# Mutations in a minibinder against COP9 signalosome subunit 2

The target, from COP9 signalosome complex subunit 2 of Rhabditida, has the sequence MDLLQHFYETTLDALKDAKNERLWFKTNTKLGKLFFDLHEFGKLEKIVKQLKFSCKNEMGEEDQRKGTQLLEIYALEIQMYTEQKNNKALKSVYELATQAIHTKSAIPHPLILGTIRGNF

The 89-residue minibinder starts as SLEELVRRFIRLLESSDDSDDALEQLIEILRRIEDSDDDDSDASRVIRRAARFMIDFILDDDEPISLDDYFEFIRIHLKIFRKLLRRLQ

The predicted pose of the binder on its target:
Amino acid sequence: MDLLQHFYETTLDALKDAKNERLWFKTNTKLGKLFFDLHEFGKLEKIVKQLKFSCKNEMGEEDQRKGTQLLEIYALEIQMYTEQKNNKALKSVYELATQAIHTKSAIPHPLILGTIRGNF
Amino acid sequence: SLEELVRRFIRLLESSDDSDDALEQLIEILRRIEDSDDDDSDASRVIRRAARFMIDFILDDDEPISLDDYFEFIRIHLKIFRKLLRRLQ
């Protein structure tokens, strides 16, 4: 079993207890990128689900103040679905990412833009 | 020694301000920890892997965060490093 993963789960628990959502989010996205590089897509899907859940308010709706974070999650999904050749899921997430860019005034990271544009 | 490097890392982190100079010193100690090869225990392997991940996190310019958040990321590792240090002894 990956010792780094066990070590990192302890770190994520500490971040939740300290209520540092920004650091928790970045730490999870970095772990997601690691799992993508390792082709651990099952673990990456779990991270994506956790990240998406963090972008919802108490009523289960997407929090409008989290547009930039949502774009980062979509970029991870686009990379994952592209590698898996899941064109149906890729099309759906690409439409969501494009809509978020046009309507939410999010400032996309250059790598996110490159990922989105590289599929179209 | 790896044990001395880990003690030095903990001491510096406990006493440091949140300055660029302190972060640079912490990164340097983490590099020396990563490059250490004088112990082959399970604890030493975990410590070296954690140092590598922390260095990669801090030096990754893709998603910059505030200097205070970099120090918070490093400081949450204090408990783990203290636990692992005891296993080196």
């Amino acid at each position: 079993m990956d010792l780094l993963q066990h070590f990192y789960e302890t770190t994520l628990d500490a971040l939740k207890d300290a209520k540092n959502e920004r650091l928790w989010f970045k730490t999870n996205t970095k772990l997601g990128k690691l799992f993508f590089d390792l082709h651990e897509f099952g673990k990456l899907e779990k991270i994506v689900k956790q990240l998406k859940f963090s972008c919802k308010n108490e009523m289960g709706e997407e929090d409008q103040r989290k547009g930039t974070q949502l774009l980062e999650i979509y970029a991870l999904e686009i990379q994952m679905y592209t590698e898996q050749k899941n064109n149906k899921a890729l099309k759906s997430v690409y439409e969501l990412a494009t809509q978020a860019i046009h309507t939410k005034s999010a400032i996309p990271h250059p790598l996110i833009l490159g990922t989105i544009r590289g599929n179209f | 020694s790896l044990e001395e490097l880990v003690r030095r890392f903990i001491r510096l982190l406990e006493s440091s301000d949140d300055s660029d100079d302190a972060l640079e010193q912490l990164i340097e100690i983490l590099r020396r920890i990563e490059d250490s090869d004088d112990d082959d225990s399970d604890a030493s392997r975990v410590i070296r892997r954690a140092a590598r991940f922390m260095i990669d996190f801090i030096l990754d310019d893709d998603e910059p965060i505030s200097l205070d958040d970099y120090f918070e990321f490093i400081r949450i590792h204090l408990k783990i490093f203290r636990k692992l240090l005891r296993r080196l002894q």

The site is largely helical. Binder helices 3 and 4 and their connecting loop cover target residues running from Leu3 to Leu15, the loop residue Asn20, and a stretch from Leu23 to Lys30. All structures, and all verdicts on whether binding rises, falls or holds, are computed rather than measured. Each step mutates the parent sequence, meaning the best binder so far.

## Step 1: phenylalanine 53 to valine, glutamate 72 to methionine, isoleucine 76 to valine

Phe53, in helix 3, rests on target Tyr8. In helix 4, Glu72 hydrogen-bonds to target Asn20 and touches Leu23, while Ile76 meets target Thr11, Ala14 and Leu15. Predicted binding is weaker, and the parent sequence stays. No reliable pose emerges. The smaller valines may leave gaps, although the three effects cannot be separated.

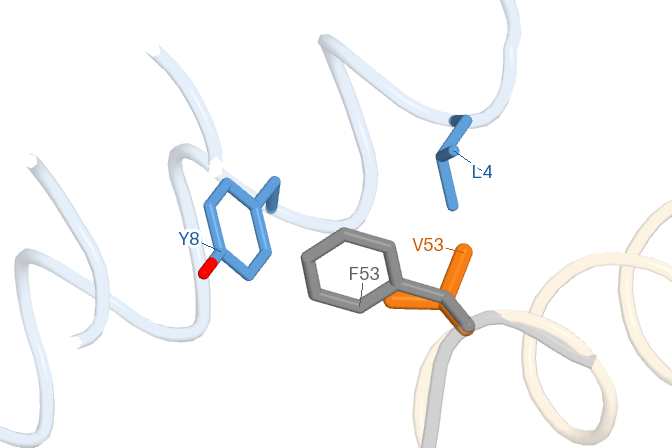
Phenylalanine 53 to valine near target Leu4 and Tyr8, with the variant laid onto the earlier pose (old side chain gray, new orange, target blue). The close-ups each come from a single predicted structure, whose polar contacts are dashed; the discussion ignores those that don't recur across predictions.

## Step 2: tyrosine 70 to phenylalanine

Tyr70, in helix 4, only grazes target Lys26. The variant ranks about level with the parent and is not adopted. Phe70 has no lasting target contact, suggesting that the hydroxyl contributes little.

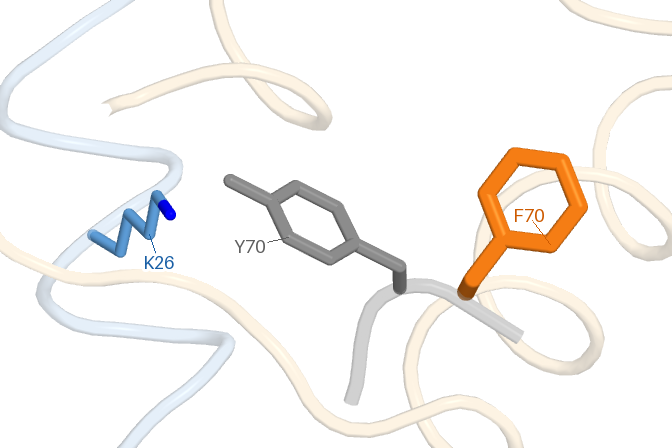
Tyrosine 70 to phenylalanine, with target Lys26.

## Step 3: alanine 50 to leucine

Ala50, in helix 3, lies against target Phe7. Predicted binding is essentially unchanged, so alanine stays. Leu50 meets target Tyr8 instead, and binder Leu84 gains contact with Phe7 as His77 loses it. The extra bulk seems merely to redistribute the packing.

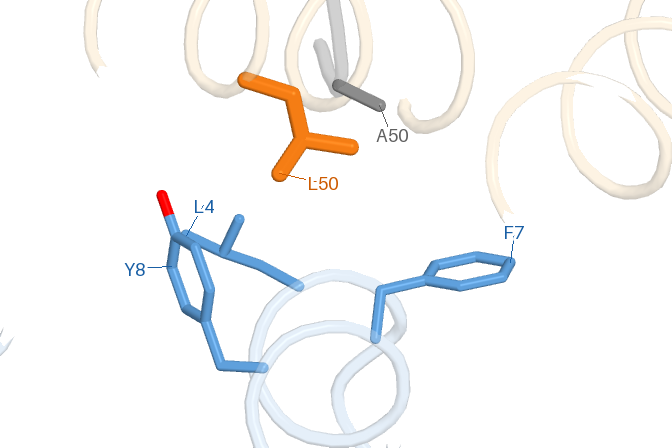
Alanine 50 to leucine, with target Leu4, Phe7 and Tyr8.

## Step 4: alanine 50 to glutamine, glutamate 63 to aspartate

Ala50 touches target Phe7, while Glu63, in the loop, makes a backbone hydrogen bond with target Lys26 and lies near the target's like-charged Glu72. The variant is a poorer predicted binder and is dropped. Its placement is uncertain. A polar amide may suit Phe7 badly, but the shortened acid could also be responsible.

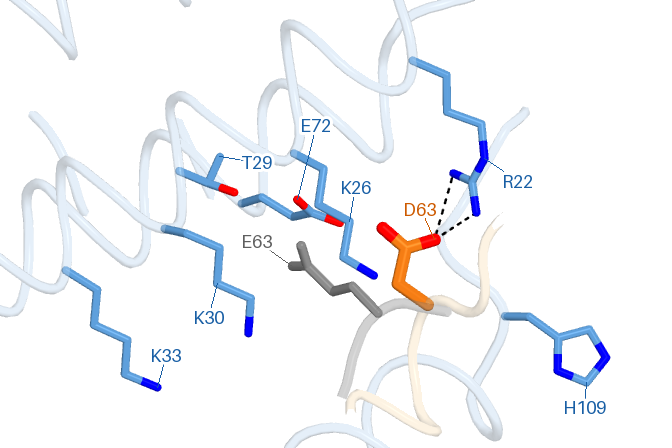
Glutamate 63 to aspartate, with target residues including Arg22, Lys26 and Glu72.

## Step 5: phenylalanine 57 to isoleucine, aspartate 60 to asparagine

Phe57, in helix 3, contacts target Leu23, Lys26, Thr27 and Lys30, and Asp60, in the loop, forms a salt bridge with Lys30. The pair is predicted to strengthen binding, and both mutations enter the parent sequence.

Ile57 gives up Leu23 but keeps the other contacts and adds a backbone hydrogen bond with Lys26, while Asn60 only brushes the lysines. Binder Met54, Phe73 and His77 gain contacts with target Phe7, Leu15 and Thr11, respectively. Binder Glu63 loses its bond to Lys26 but also escapes the nearby like charge. Better seating of the helices may outweigh the lost salt bridge, though neither mutation can be credited alone.

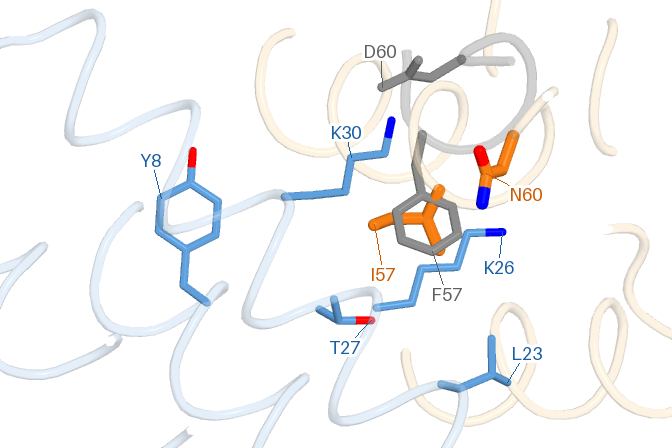
Phenylalanine 57 to isoleucine and aspartate 60 to asparagine, with target Leu23, Lys26, Thr27 and Lys30.

## Step 6: phenylalanine 53 to arginine, aspartate 62 to threonine, phenylalanine 73 to leucine

Phe53 now sits among target Tyr8, Thr27, Lys30 and Leu31. Asp62, in the loop, touches target His109, and Phe73, in helix 4, touches target Leu15. The variant ranks far lower and is discarded. It has no dependable pose. One plausible cause is placing a positive charge in a largely nonpolar pocket beside a lysine.

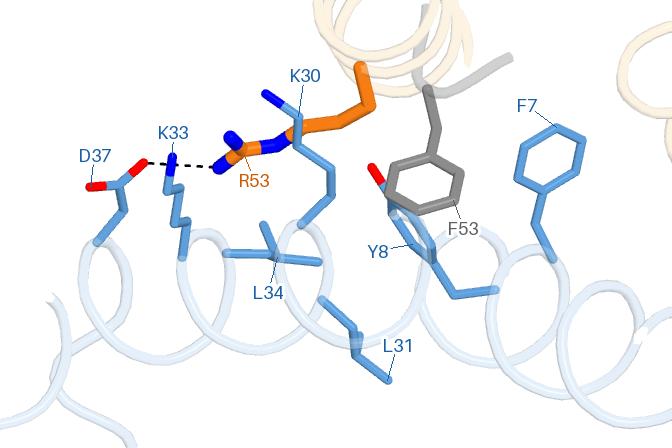
Phenylalanine 53 to arginine, with target residues including Tyr8, Lys30 and Leu31.

## Step 7: aspartate 69 to tyrosine

Asp69, in helix 4, hydrogen-bonds to target Asn20 and lies against Leu23. Predicted binding is much weaker, so aspartate remains. Tyr69 scarcely reaches Asn20, binder Glu72 also loses its bond to that residue, and Met54 and Phe73 lose packing. The ring probably disrupts a polar contact suited to a short acid.

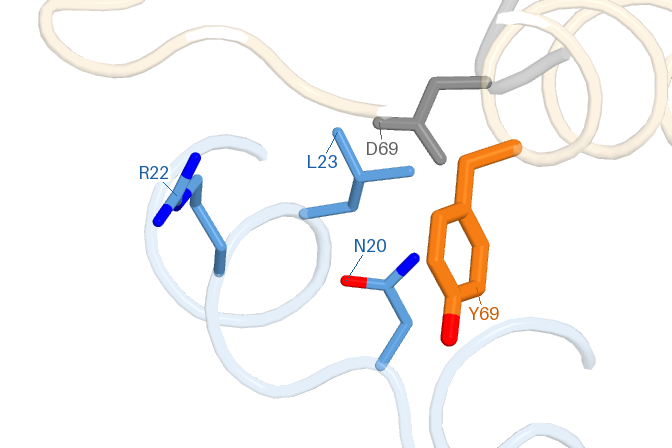
Aspartate 69 to tyrosine, with target Asn20, Arg22 and Leu23.

## Step 8: aspartate 69 to asparagine

The same aspartate, bonded to target Asn20 and touching Leu23, becomes a neutral residue of similar size. This is predicted to destabilize the complex and is not kept. Asn69 preserves the hydrogen bond but loses Leu23, and binder Ile57 leaves target Thr27. With step 7, this suggests that the charge matters, perhaps because target Arg22 is nearby.

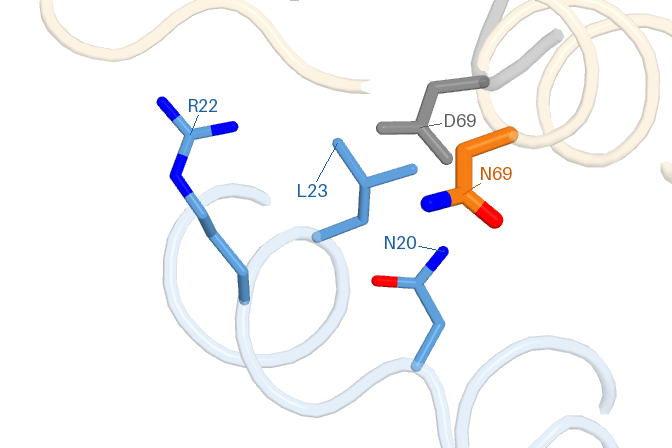
Aspartate 69 to asparagine, with target Asn20, Arg22 and Leu23.

## Step 9: glutamate 72 to leucine

Binder Glu72 hydrogen-bonds to target Asn20. The variant is a better predicted binder and becomes the parent sequence. Leu72 packs against target Ala18 and Asn20, so nonpolar contact appears to be worth more here than the bond. Methionine may have offered something similar in step 1, where the accompanying mutations obscure its effect.

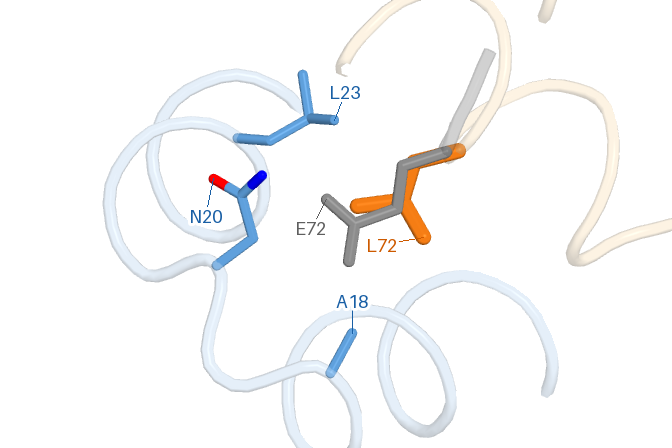
Glutamate 72 to leucine, with target Ala18, Asn20 and Leu23.

## Step 10: methionine 54 to tyrosine, arginine 87 to valine

Met54, in helix 3, contacts target Phe7, and Arg87, in helix 4, contacts target Leu3. Together the mutations are predicted to weaken binding greatly, and neither is retained. The complex cannot be modelled with confidence. A rigid ring might crowd Phe7, or valine might fall short of Leu3.

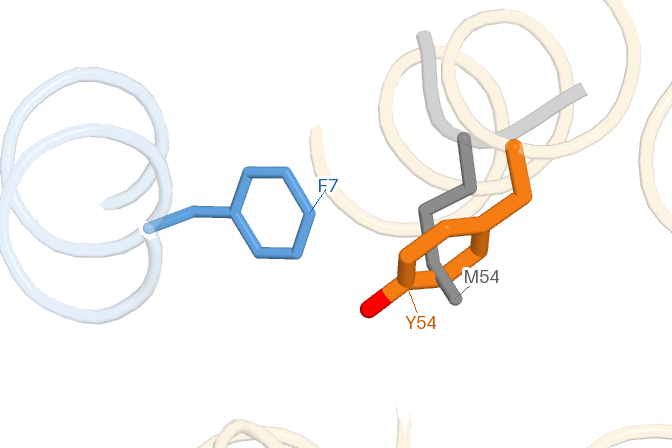
Methionine 54 to tyrosine beside target Phe7, with the variant laid onto the earlier pose.

## Step 11: aspartate 62 to valine

In the current parent, Asp62 makes only glancing contact with target His109. The variant ranks lower and is set aside. Val62 actually rests more fully against His109, so the contacts do not explain the result.

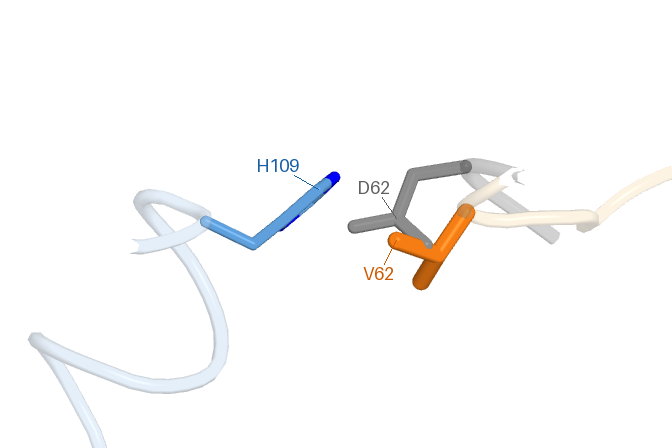
Aspartate 62 to valine beside target His109, with the old binder laid onto the new pose.

## Step 12: valine 46 to glutamate, phenylalanine 53 to valine

Val46, in helix 3, touches target Leu3 and Leu4, and Phe53 occupies its pocket between target Tyr8, Thr27, Lys30 and Leu31. The result is a far poorer predicted binder, leaving the parent unchanged. No credible pose is found. A charge against the leucines and an underfilled pocket could each contribute.

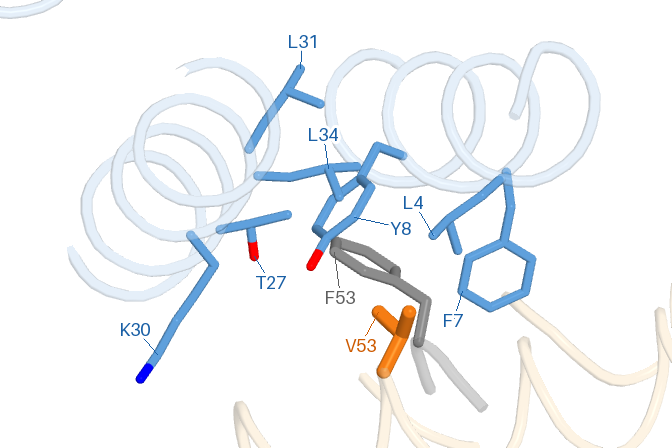
Phenylalanine 53 to valine, with target residues including Tyr8, Thr27, Lys30 and Leu31.

## Step 13: isoleucine 65 to leucine, phenylalanine 73 to tyrosine, leucine 78 to alanine

Ile65, in the loop, touches target Lys26, and Phe73 lies on target Leu15 and Leu23. Leu78, in helix 4, has no persistent target contact. Predicted binding is much weaker, and all three are rejected.

Leu65 extends to target Arg22 and Leu23, Tyr73 adds a hydrogen bond to target Thr27, and Ala78 remains out of contact. However, binder Phe53 loses Thr27 and Leu31, and Met54 loses Phe7. The new contacts may come at the expense of more valuable packing along helix 3.

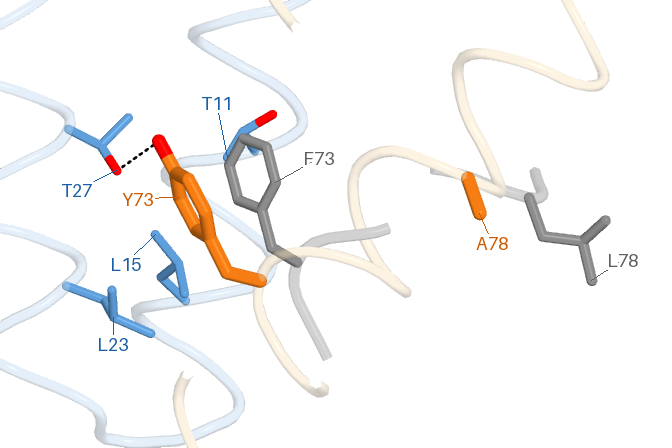
Phenylalanine 73 to tyrosine and leucine 78 to alanine, with target Thr11, Leu15, Leu23 and Thr27.

## Step 14: asparagine 60 to glycine

Asn60 only skims target Lys30. The mutation is predicted to destabilize the complex severely, so asparagine stays. Gly60 has no stable target contact, and binder Phe53, Met54 and Ile57 lose target Leu31, Phe7 and Thr27, respectively. Glycine's flexibility may loosen the end of helix 3.

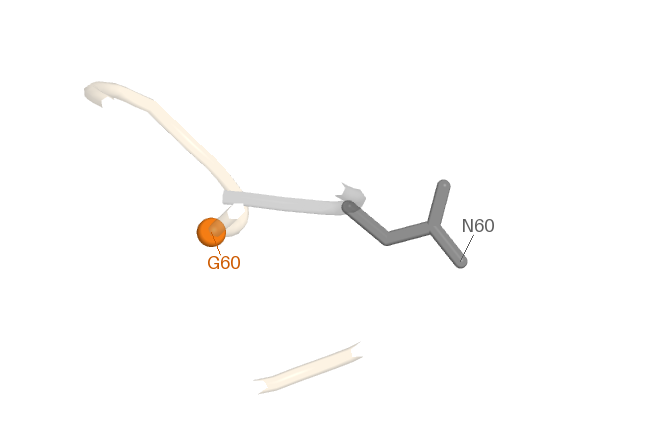
Asparagine 60 to glycine, with the old binder laid onto the new pose and no target residue close enough to draw.

## Step 15: alanine 50 to isoleucine

Ala50 still lies against target Phe7. This variant ranks far lower and is not carried forward. Ile50 keeps that contact, but binder Phe53 shifts from target Leu31 toward Phe7, Met54 loses Phe7, and Phe73 loses target Leu15. Since leucine was tolerated in an earlier parent, branching near the backbone may matter more than size.

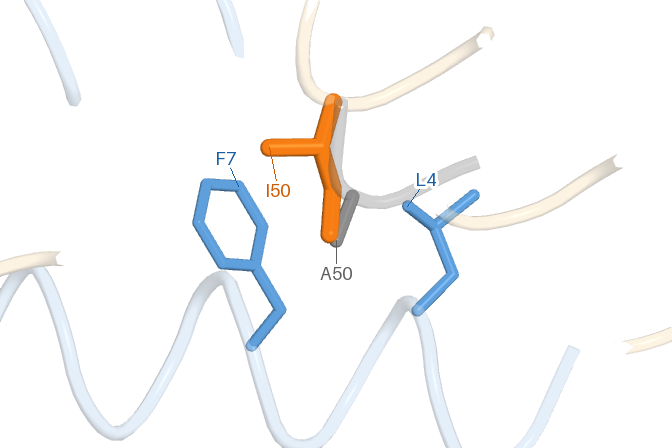
Alanine 50 to isoleucine, with target Leu4 and Phe7.

## Step 16: glutamate 3 to arginine, valine 46 to alanine, glutamate 63 to serine

Binder Glu3, in helix 1, has no regular target contact. Val46 touches target Leu3 and Leu4, and Glu63 now forms a salt bridge with target Arg22. Predicted binding is stronger, and all three mutations join the parent sequence.

Arg3 stays off the interface, Ala46 keeps both leucine contacts, and Ser63 makes a backbone hydrogen bond with target Lys26. Binder Lys83 gains a hydrogen bond to target His6. Smaller side chains may allow a closer fit, but individual contributions are unresolved.

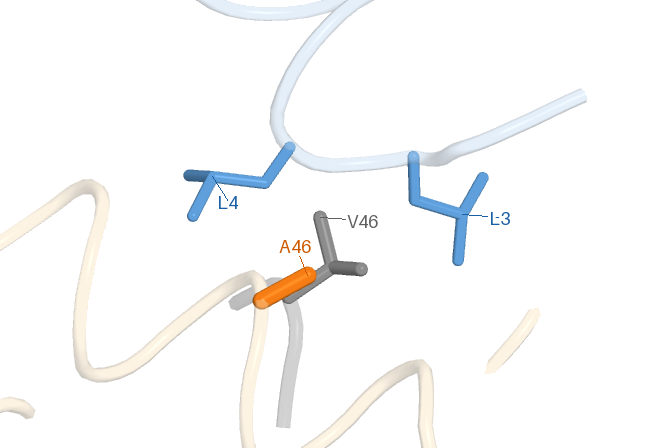
Valine 46 to alanine, with target Leu3 and Leu4.

## Step 17: methionine 54 to valine

Met54 continues to lie on target Phe7. Shortening it is predicted to weaken binding sharply, so methionine is retained. Val54 hardly reaches Phe7, which binder Phe53 now contacts. Together with step 10, this suggests a need for both length and flexibility.

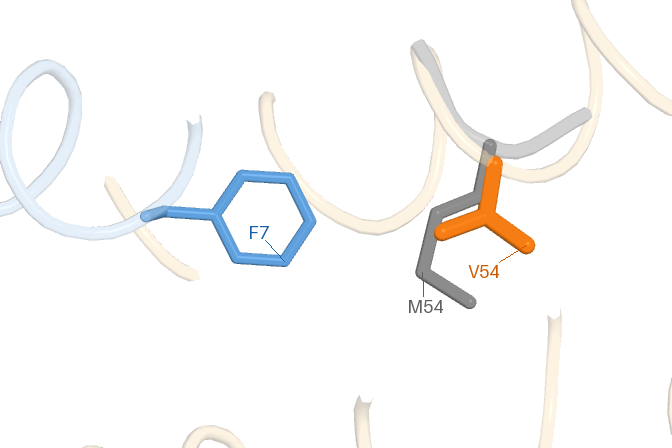
Methionine 54 to valine, with target Phe7.

## The final design and what the target favors

The best design comes from step 16, ranks far higher than the start and has a confidently predicted interface. It carries Arg3, Ala46, Ile57, Asn60, Ser63 and Leu72 in the sequence SLRELVRRFIRLLESSDDSDDALEQLIEILRRIEDSDDDDSDASRAIRRAARFMIDIILNDDSPISLDDYFLFIRIHLKIFRKLLRRLQ

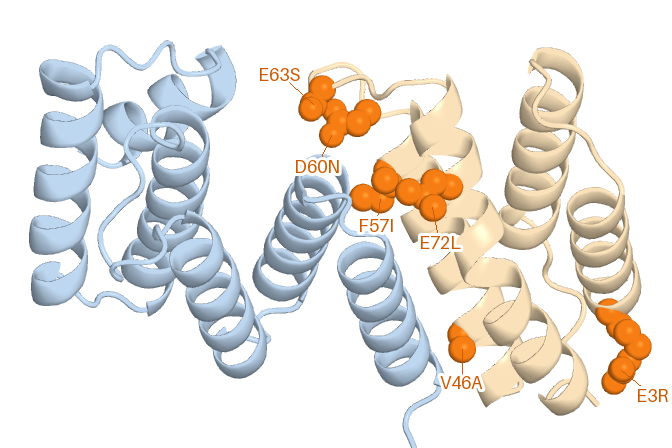
The final complex, with the target pale blue, the binder pale orange and side chains that differ from the start as orange spheres.

The predictions favor a largely nonpolar face on helix 3: small residues at 46 and 50 against target Leu3, Leu4 and Phe7, flexible Met54 on Phe7, and Ile57 against Thr27 and Lys30. Aromatic Phe53, between target Tyr8 and Leu31, appears central, although it is only ever replaced alongside other residues.

On helix 4, they favor acidic Asp69 at target Asn20 and nonpolar Leu72 against Ala18. Binder Phe73, Ile76, His77 and Ile80 cover the target surface around Phe7, Thr11 and Leu15, though none is tested alone. In the loop, the preferred design has polar Asn60, Asp62 and Ser63.

The predictions argue against isoleucine at 50, valine at 54 or 62, glycine at 60 and loss of the acid at 69. Extra contacts elsewhere appear to be a poor exchange for disturbing the packing of binder Phe53 and Met54.